Substitutions in a nanobody against a PhnB-like protein from Bacteroidota

The surface that this nanobody covered on its target, a PhnB-like domain-containing protein from Bacteroidota, had two main parts. One was a set of strands bearing tyrosine, histidine and aliphatic side chains. The other was made of helical segments and loops, where methionines and leucines lay alongside polar residues.

Target sequence, possibly one domain of the protein: MISTNPYLHFDGNAEAAMTFYKRVLGGSFTIFSRYKDMQGSEKLSADDQQRFVHISLAVREGVVIMATDSLSSMGQKIVTGNNYHIHVQAETGAEADRIFEQLAEGGKVEMPMNMTFWGAYFGMCQDKFGVYWMINFSEQR

Starting nanobody: QVQLQESGGGLVQAGGSLRLSCAASGSVFSLFFLTWYRQAPGKQREWVATMDMFGLKLYASSVEGRFTLSRDNAKNTVYLQMNSLKPEDTAVYYCNLFQFSGNYWGQGTQVTVSS

Folding the sequences together gives this model.
Amino acid sequence: MISTNPYLHFDGNAEAAMTFYKRVLGGSFTIFSRYKDMQGSEKLSADDQQRFVHISLAVREGVVIMATDSLSSMGQKIVTGNNYHIHVQAETGAEADRIFEQLAEGGKVEMPMNMTFWGAYFGMCQDKFGVYWMINFSEQR
Amino acid sequence: QVQLQESGGGLVQAGGSLRLSCAASGSVFSLFFLTWYRQAPGKQREWVATMDMFGLKLYASSVEGRFTLSRDNAKNTVYLQMNSLKPEDTAVYYCNLFQFSGNYWGQGTQVTVSS
């Protein structure tokens, strides 16, 4: 069975970002590894050794967000883009409001939460780490 | 389950070359480190080289510039190209694959460099 997951790239702040997403979305870290855990890592700078090679946040069964830090010795500068958004399907309007407010704090609101003409409660934002989100709630009628 | 098979060892004259292979089979996930170690008779196992999932390549100082890591994802195989071999490179070479949830070892392949 095919699966897909967001794989986010940060420039040294993957821990802060993923800790933030855990607070907002819930879940637990199933992988939480720094480059210093790799054999031969003493060849890397002290700063690069503390950067994260991989973090997995299991929000719930089958729902995983992944991340890494770019290394200064190998990485390019991270450029954020608005040509994709991580979609969050909330279970209630109150949950949608909470998640949106938390993600948007310190970031940029692209579209405030509001009812759409097709009947969904929807909003869009960039968070303070440069990641783009869309929050949706569809009430059953 | 992951299984590793090293190959490519043998006898070679000093200054010669060999290419070792570490072929992985089973449930190999792309988020891994592959590390080569070697152990000479009467010595402790020593680190030789490491490749991470993003293509970072690190080498022990004793082999840097002479050994090169490469990868063939279609074959689930990592290679260690060993050039300008010295008698001091004589050892059993082991590959190790780390997937955060487990470590897997191959059986080793003998490399013998004659002077």

The structures and binding changes described here were all computed by a model, and none was observed experimentally. Numbering runs sequentially along each chain, without an antibody scheme. Target residues are labelled as such, and all others are the nanobody's.

At the start, CDR2 supplied much of the interface, flanked by F33 in CDR1 and F100 in CDR3. The framework also took part: Y37 and W47 lay against target Q39, while S61 made a hydrogen bond and E64 a salt bridge to target K43. A script chose the substitutions, and each mutant was compared with the parent sequence, meaning the best design up to that point.

Mutant 1. D52I+L56V changed two CDR2 residues. D52 had hydrogen-bonded to target Y35, and L56 had nestled among target Y35, M38, L44, L71 and M74. The mutant scored below the parent sequence and was dropped. The model could not place it reliably, so its contacts were unknown. Valine may have been too short for that hydrophobic cluster, but its effect could not be separated from that of D52I.

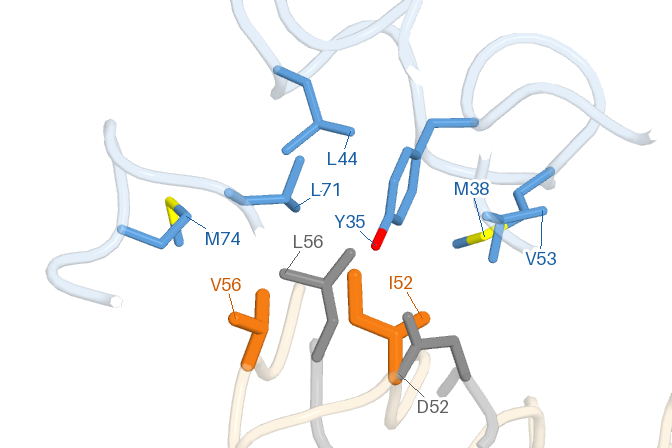
L56V and D52I are shown with old side chains in gray, new ones in orange, and target Y35, M38, L44, V53, L71 and M74 in blue. In every panel, a dashed line is a polar contact in that particular model; the discussion ignores those that don't recur across predictions.

Mutant 2. In F33Y+T50L, the CDR1 phenylalanine had rested against target M38 and V53, while the CDR2 threonine had touched target M38 and hydrogen-bonded to the backbone of target Q39. By the model, this pair was far less likely to bind, and no dependable structure emerged. Leucine cannot make threonine's side-chain hydrogen bond, and tyrosine would bring a hydroxyl into nonpolar surroundings. Either could have contributed.

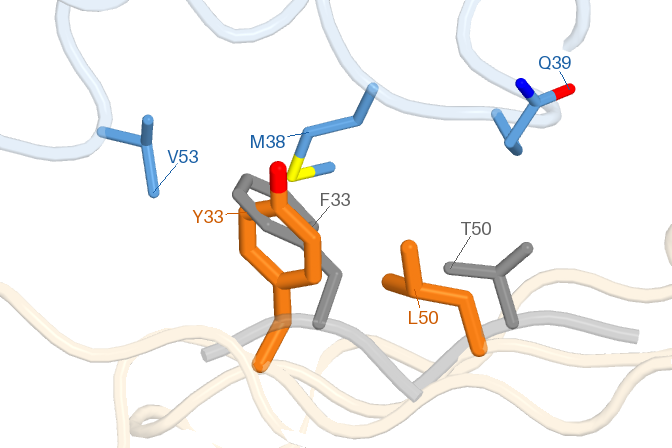
F33Y and T50L are shown with target M38, Q39 and V53.

Mutant 3. F33I alone exchanged the ring that met target M38 and V53 for a smaller, branched side chain. It scored above the starting design and became the parent sequence. I33 kept the contact with target M38 but no longer reached target V53. The contacts did not explain the gain, although a compact aliphatic residue may have fitted more easily against the methionine.

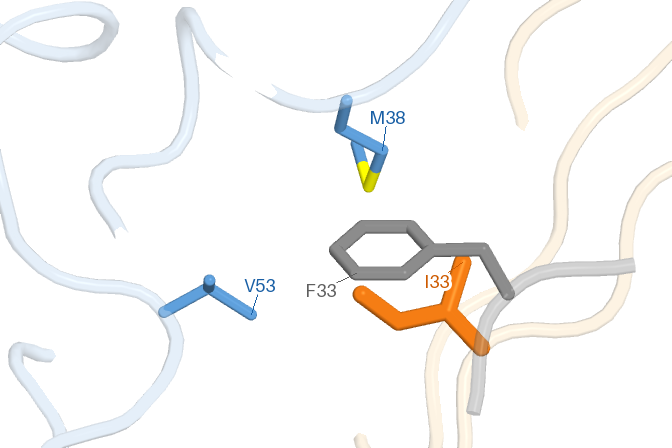
F33I is shown beside target M38 and V53.

Mutant 4. G55A+Y59Q altered two CDR2 residues at the margin of the interface, where G55 had grazed target M74 and Y59 had only brushed target K43. The mutant scored far below the parent sequence. Its binding geometry was uncertain, and such light contacts did not account for the drop. Glycine may have allowed a turn that alanine strained, or the tyrosine may have supported the nanobody's own structure.

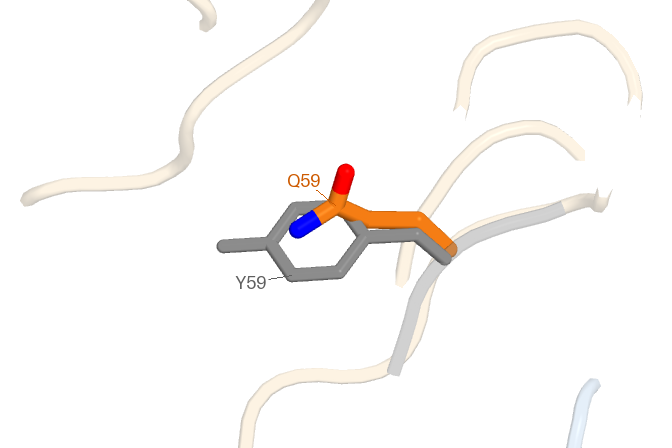
Y59Q is shown with no target residue near enough to be drawn.

Mutant 5. L31T+L58I replaced a CDR1 leucine that lay against target Y7 and a CDR2 leucine that, in the current parent sequence, lay against target G40. Binding became far less likely, by the model, which settled on no clear arrangement. Both new residues branch close to the backbone, so they may have fitted poorly where leucine had, and threonine also offers less nonpolar surface to an aromatic ring.

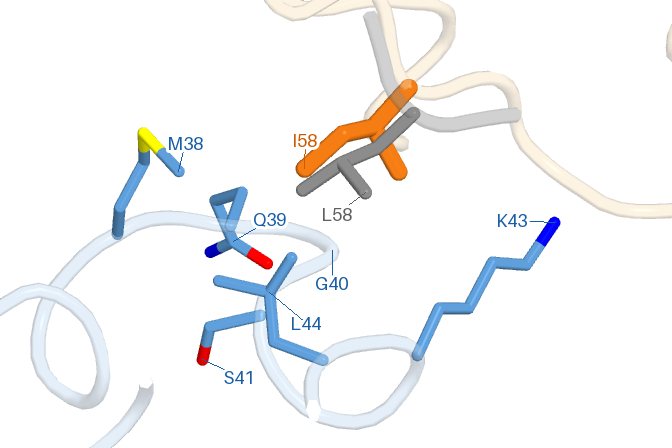
L58I is shown with target M38, Q39, G40, S41, K43 and L44.

Mutant 6. L31G+L58F changed the same leucines, removing the side chain next to target Y7 and enlarging the one next to target G40. This mutant also scored far below the parent sequence, with no trustworthy complex to inspect. Glycine could have loosened CDR1 as well as giving up a contact, and phenylalanine could have crowded the target backbone.

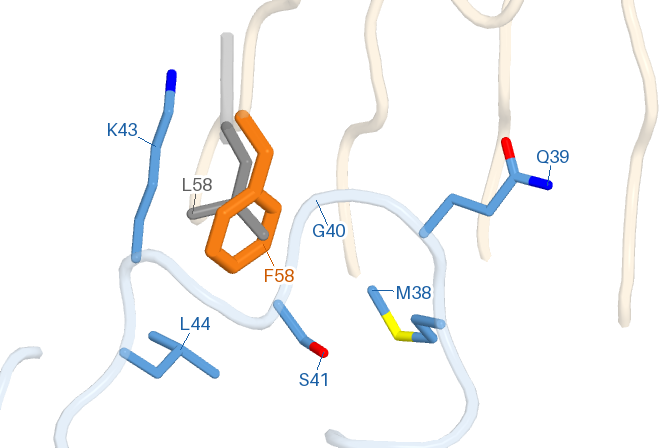
L58F is shown with target residues including M38, G40, K43 and L44.

Mutant 7. L56I+F100L involved the CDR2 leucine touching target Y35, L44, L71 and M74, and the CDR3 phenylalanine touching target I31 and H54. The model rated it less likely to bind, so the parent sequence stayed. I56 held three of its partners but lost target L44, while L100 kept target I31 and lost target H54. Losing the ring against the histidine was a plausible cost, though neither substitution was tested alone.

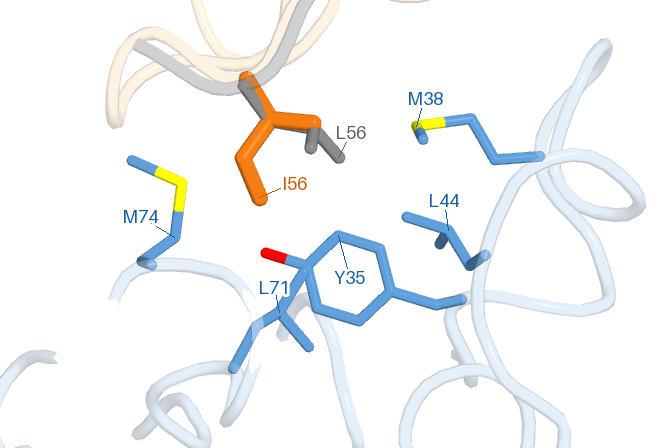
L56I is shown among target Y35, M38, L44, L71 and M74.

Mutant 8. D52Y+F100R put a large aromatic residue in place of the aspartate bonded to target Y35, and a positive charge in place of the ring against target I31 and H54. The result scored far below the parent sequence. Its new contacts could not be read with confidence. Burying arginine beside an isoleucine would probably be costly, and the tyrosine hydroxyl may also have lacked a partner.

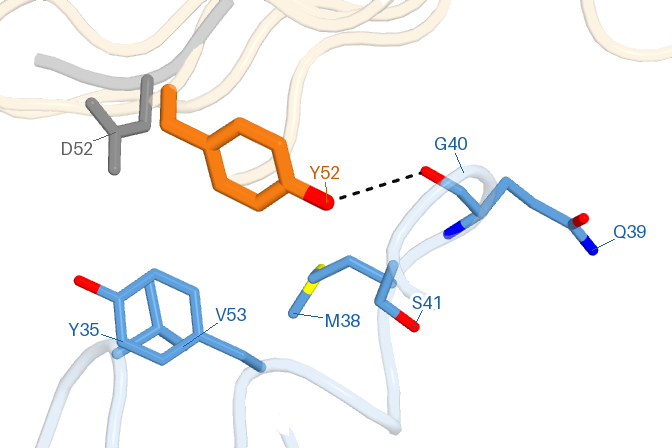
D52Y is shown with target residues including Y35, M38, Q39 and V53.

Mutant 9. L58Q swapped the leucine against target G40 for a polar side chain of similar size. That one substitution made the nanobody far less likely to bind, by the model, and left its position on the target unresolved. Here the loss could be assigned to position 58. The likely reason was that an amide gives up favorable interactions with water on burial, a cost that leucine avoids.

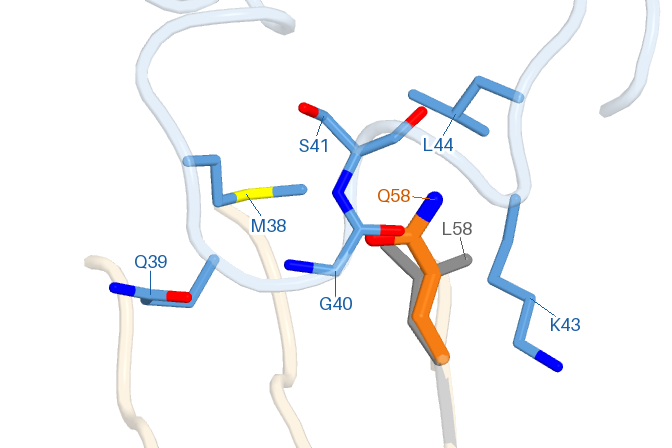
L58Q is laid onto the pose of the parent sequence, near target M38, G40, K43 and L44.

Mutant 10. F54L+F100R removed two aromatic rings. F54 in CDR2 had met target Y7, H9 and T68, and F100 had met target I31 and H54. The mutant scored far below the parent sequence and could not be placed convincingly. Both rings had covered the target's strands, which may favor broad, flat side chains. F100R was shared with mutant 8, however, so the separate cost of F54L remained unknown.

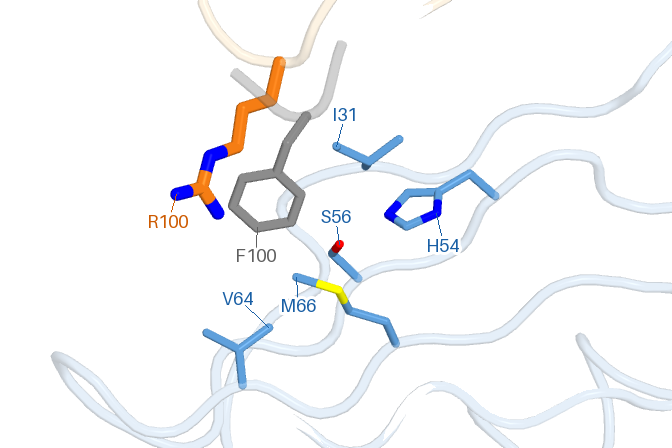
F100R is shown with target I31, H54, S56, V64 and M66.

Mutant 11. L31V+L56I made two conservative changes, at the leucine against target Y7 and the leucine among target Y35, L44, L71 and M74. By the model, binding was less likely than for the parent sequence, which still carried only F33I. No reliable contacts were available. Valine may have fallen short of target Y7, although a contribution from L56I could not be excluded.

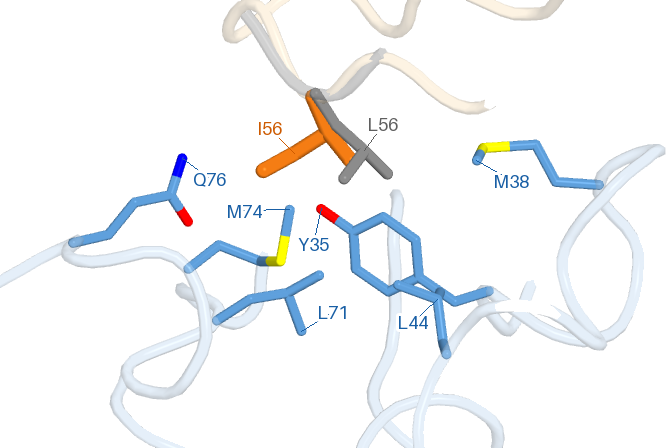
L56I is shown with target Y35, M38, L44, L71, M74 and Q76.

Mutant 12. D52F+S101I replaced the aspartate that hydrogen-bonded to target Y35 and a CDR3 serine with no consistent target contact. It scored above the parent sequence, and both substitutions were carried forward. F52 lay against target Y35, M38 and V53, and I101 reached target I31. Elsewhere, W47 gained a contact with target K43 and F98 with target M38. The added nonpolar contact apparently outweighed the lost hydrogen bond, though the credit belonged to the pair. Isoleucine and tyrosine at position 52 had come with other partners, so their results did not establish that only phenylalanine would fit.

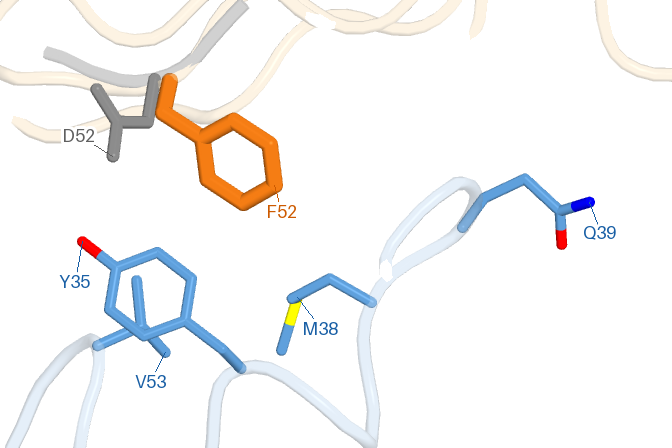
D52F is shown with target Y35, M38, Q39 and V53.

Mutant 13. T50Y+G55K enlarged two small CDR2 residues, the threonine bonded to the backbone of target Q39 and the glycine that skimmed target M74. This mutant scored far below the new parent sequence, and its orientation was poorly defined. As in mutants 2 and 4, a lost hydrogen bond or a disturbed turn could have been responsible, perhaps with crowding from the larger side chains.

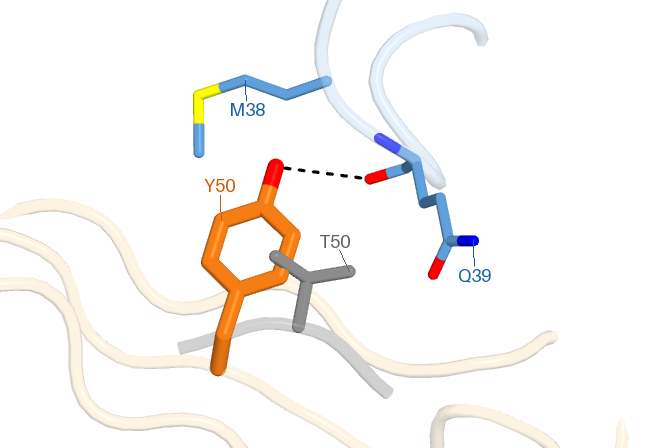
T50Y is shown beside target M38 and Q39.

Mutant 14. S30F+L56I changed a CDR1 serine with no lasting target contact and the leucine that now touched target Y35 and M74. The model judged it more likely to bind, and it became the parent sequence. F30 still had no stable partner on the target. I56 met target L71, M74 and Q76, and a backbone hydrogen bond appeared between F54 and target Q76. CDR2 may have settled closer to that loop, with F52 covering target Y35. Since L56I had also been in two lower-scoring mutants, its value may have depended on its neighbors, or F30 may have helped indirectly.

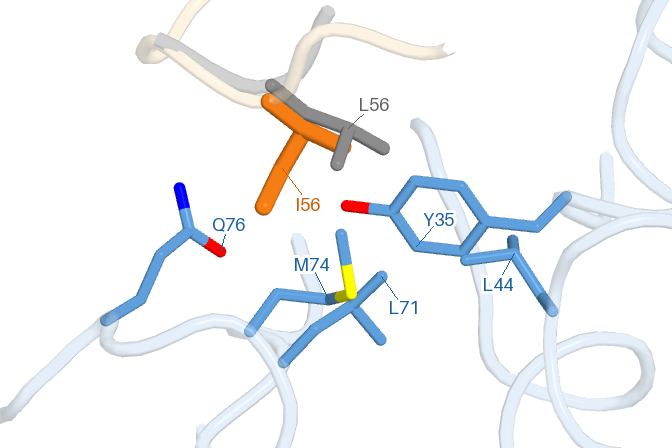
L56I is shown with target Y35, L44, L71, M74 and Q76.

Mutant 15. L58S put a small polar residue in place of the leucine, which by now rested against target L44. It scored far below the parent sequence, and the model offered no firm picture of the complex. Serine probably could not replace the hydrophobic contact between the two leucines, in line with the result for glutamine.

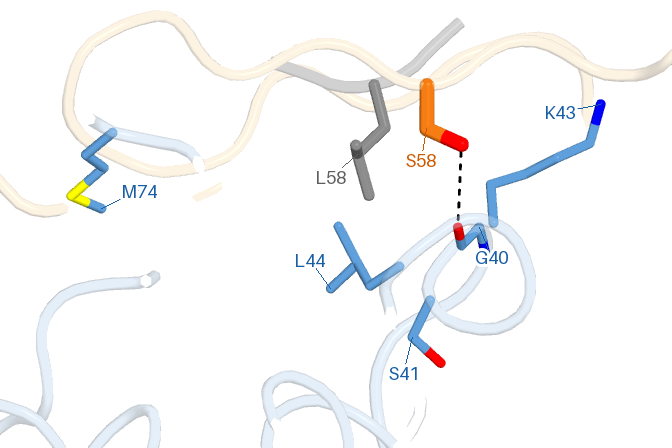
L58S is shown with target G40, S41, K43, L44 and M74.

Mutant 16. L58F, this time alone, offered target L44 a larger hydrophobic partner than leucine. By the model, the mutant was far less likely to bind. F58 touched both target K43 and L44, but S61 lost its hydrogen bond to target K43 and F52 lost contact with target V53. The ring seemed to have gained a local contact by displacing other parts of the interface, suggesting that shape mattered here as well as hydrophobicity.

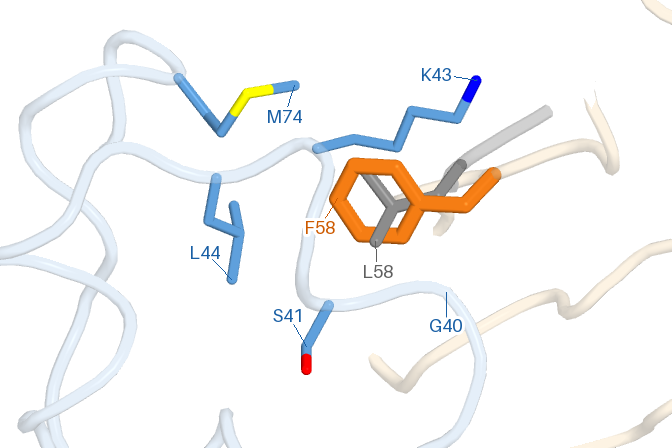
L58F is shown with target G40, S41, K43, L44 and M74.

Mutant 17. F54Y+I56Y introduced two tyrosines into CDR2. F54 had touched target Y7, H9 and T68, with a backbone hydrogen bond to target Q76, and I56 had touched target L71, M74 and Q76. The mutant scored far below the parent sequence and yielded no credible structure. A buried hydroxyl at position 54 or excess bulk at position 56 could have spoiled the fit.

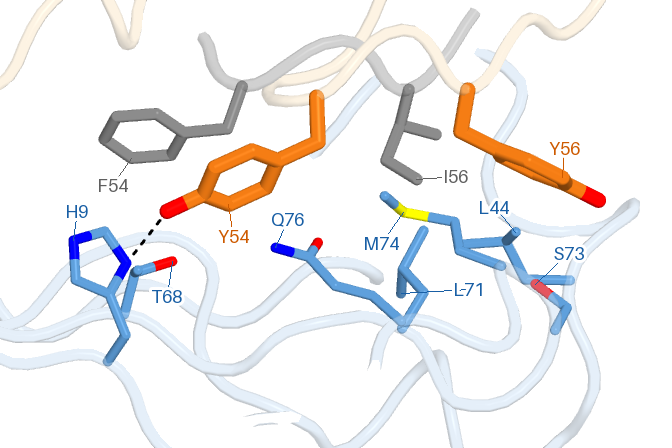
F54Y and I56Y are shown with target residues including H9, T68, L71, M74 and Q76.

The best design overall was mutant 14, carrying S30F+F33I+D52F+L56I+S101I. It scored far above the starting nanobody, and the model was moderately confident of its interface.

Final sequence: QVQLQESGGGLVQAGGSLRLSCAASGSVFFLFILTWYRQAPGKQREWVATMFMFGIKLYASSVEGRFTLSRDNAKNTVYLQMNSLKPEDTAVYYCNLFQFIGNYWGQGTQVTVSS

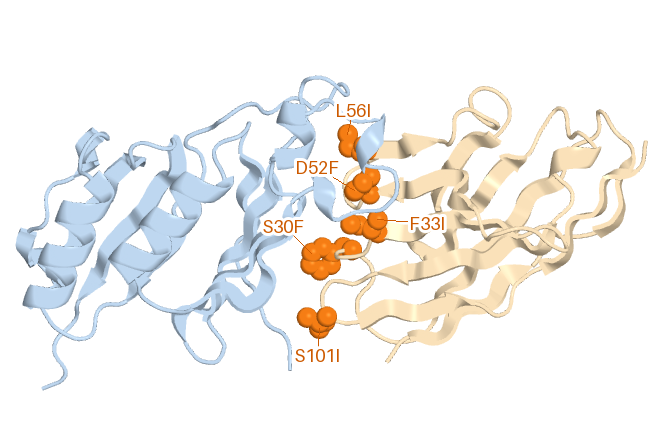
The whole final complex is shown with the target in pale blue, the nanobody in pale orange, and side chains that differ from the start as orange spheres.

For this target, the predictions favored a hydrophobic center with polar contacts beside it. Phenylalanines covered the strands, F54 on target Y7, H9 and T68, and F100 on target I31, S33, V53 and H54, with L31 and I101 extending that nonpolar cover. Target M38 was met by the compact I33 and the rings of F52 and F98, while an aliphatic residue at position 56 faced target L71 and M74. Position 58 showed the clearest preference, as leucine scored far above glutamine, serine and phenylalanine in single substitutions. The polar contacts retained were T50 to the backbone of target Q39, and S61, E64 and the Y59 backbone to target K43.

The predictions disfavored polar or bulkier residues at position 58. On the weaker evidence of paired substitutions, they also argued against enlarging T50 or G55, shortening L31, replacing F54 or F100, and putting tyrosine or arginine into the hydrophobic center.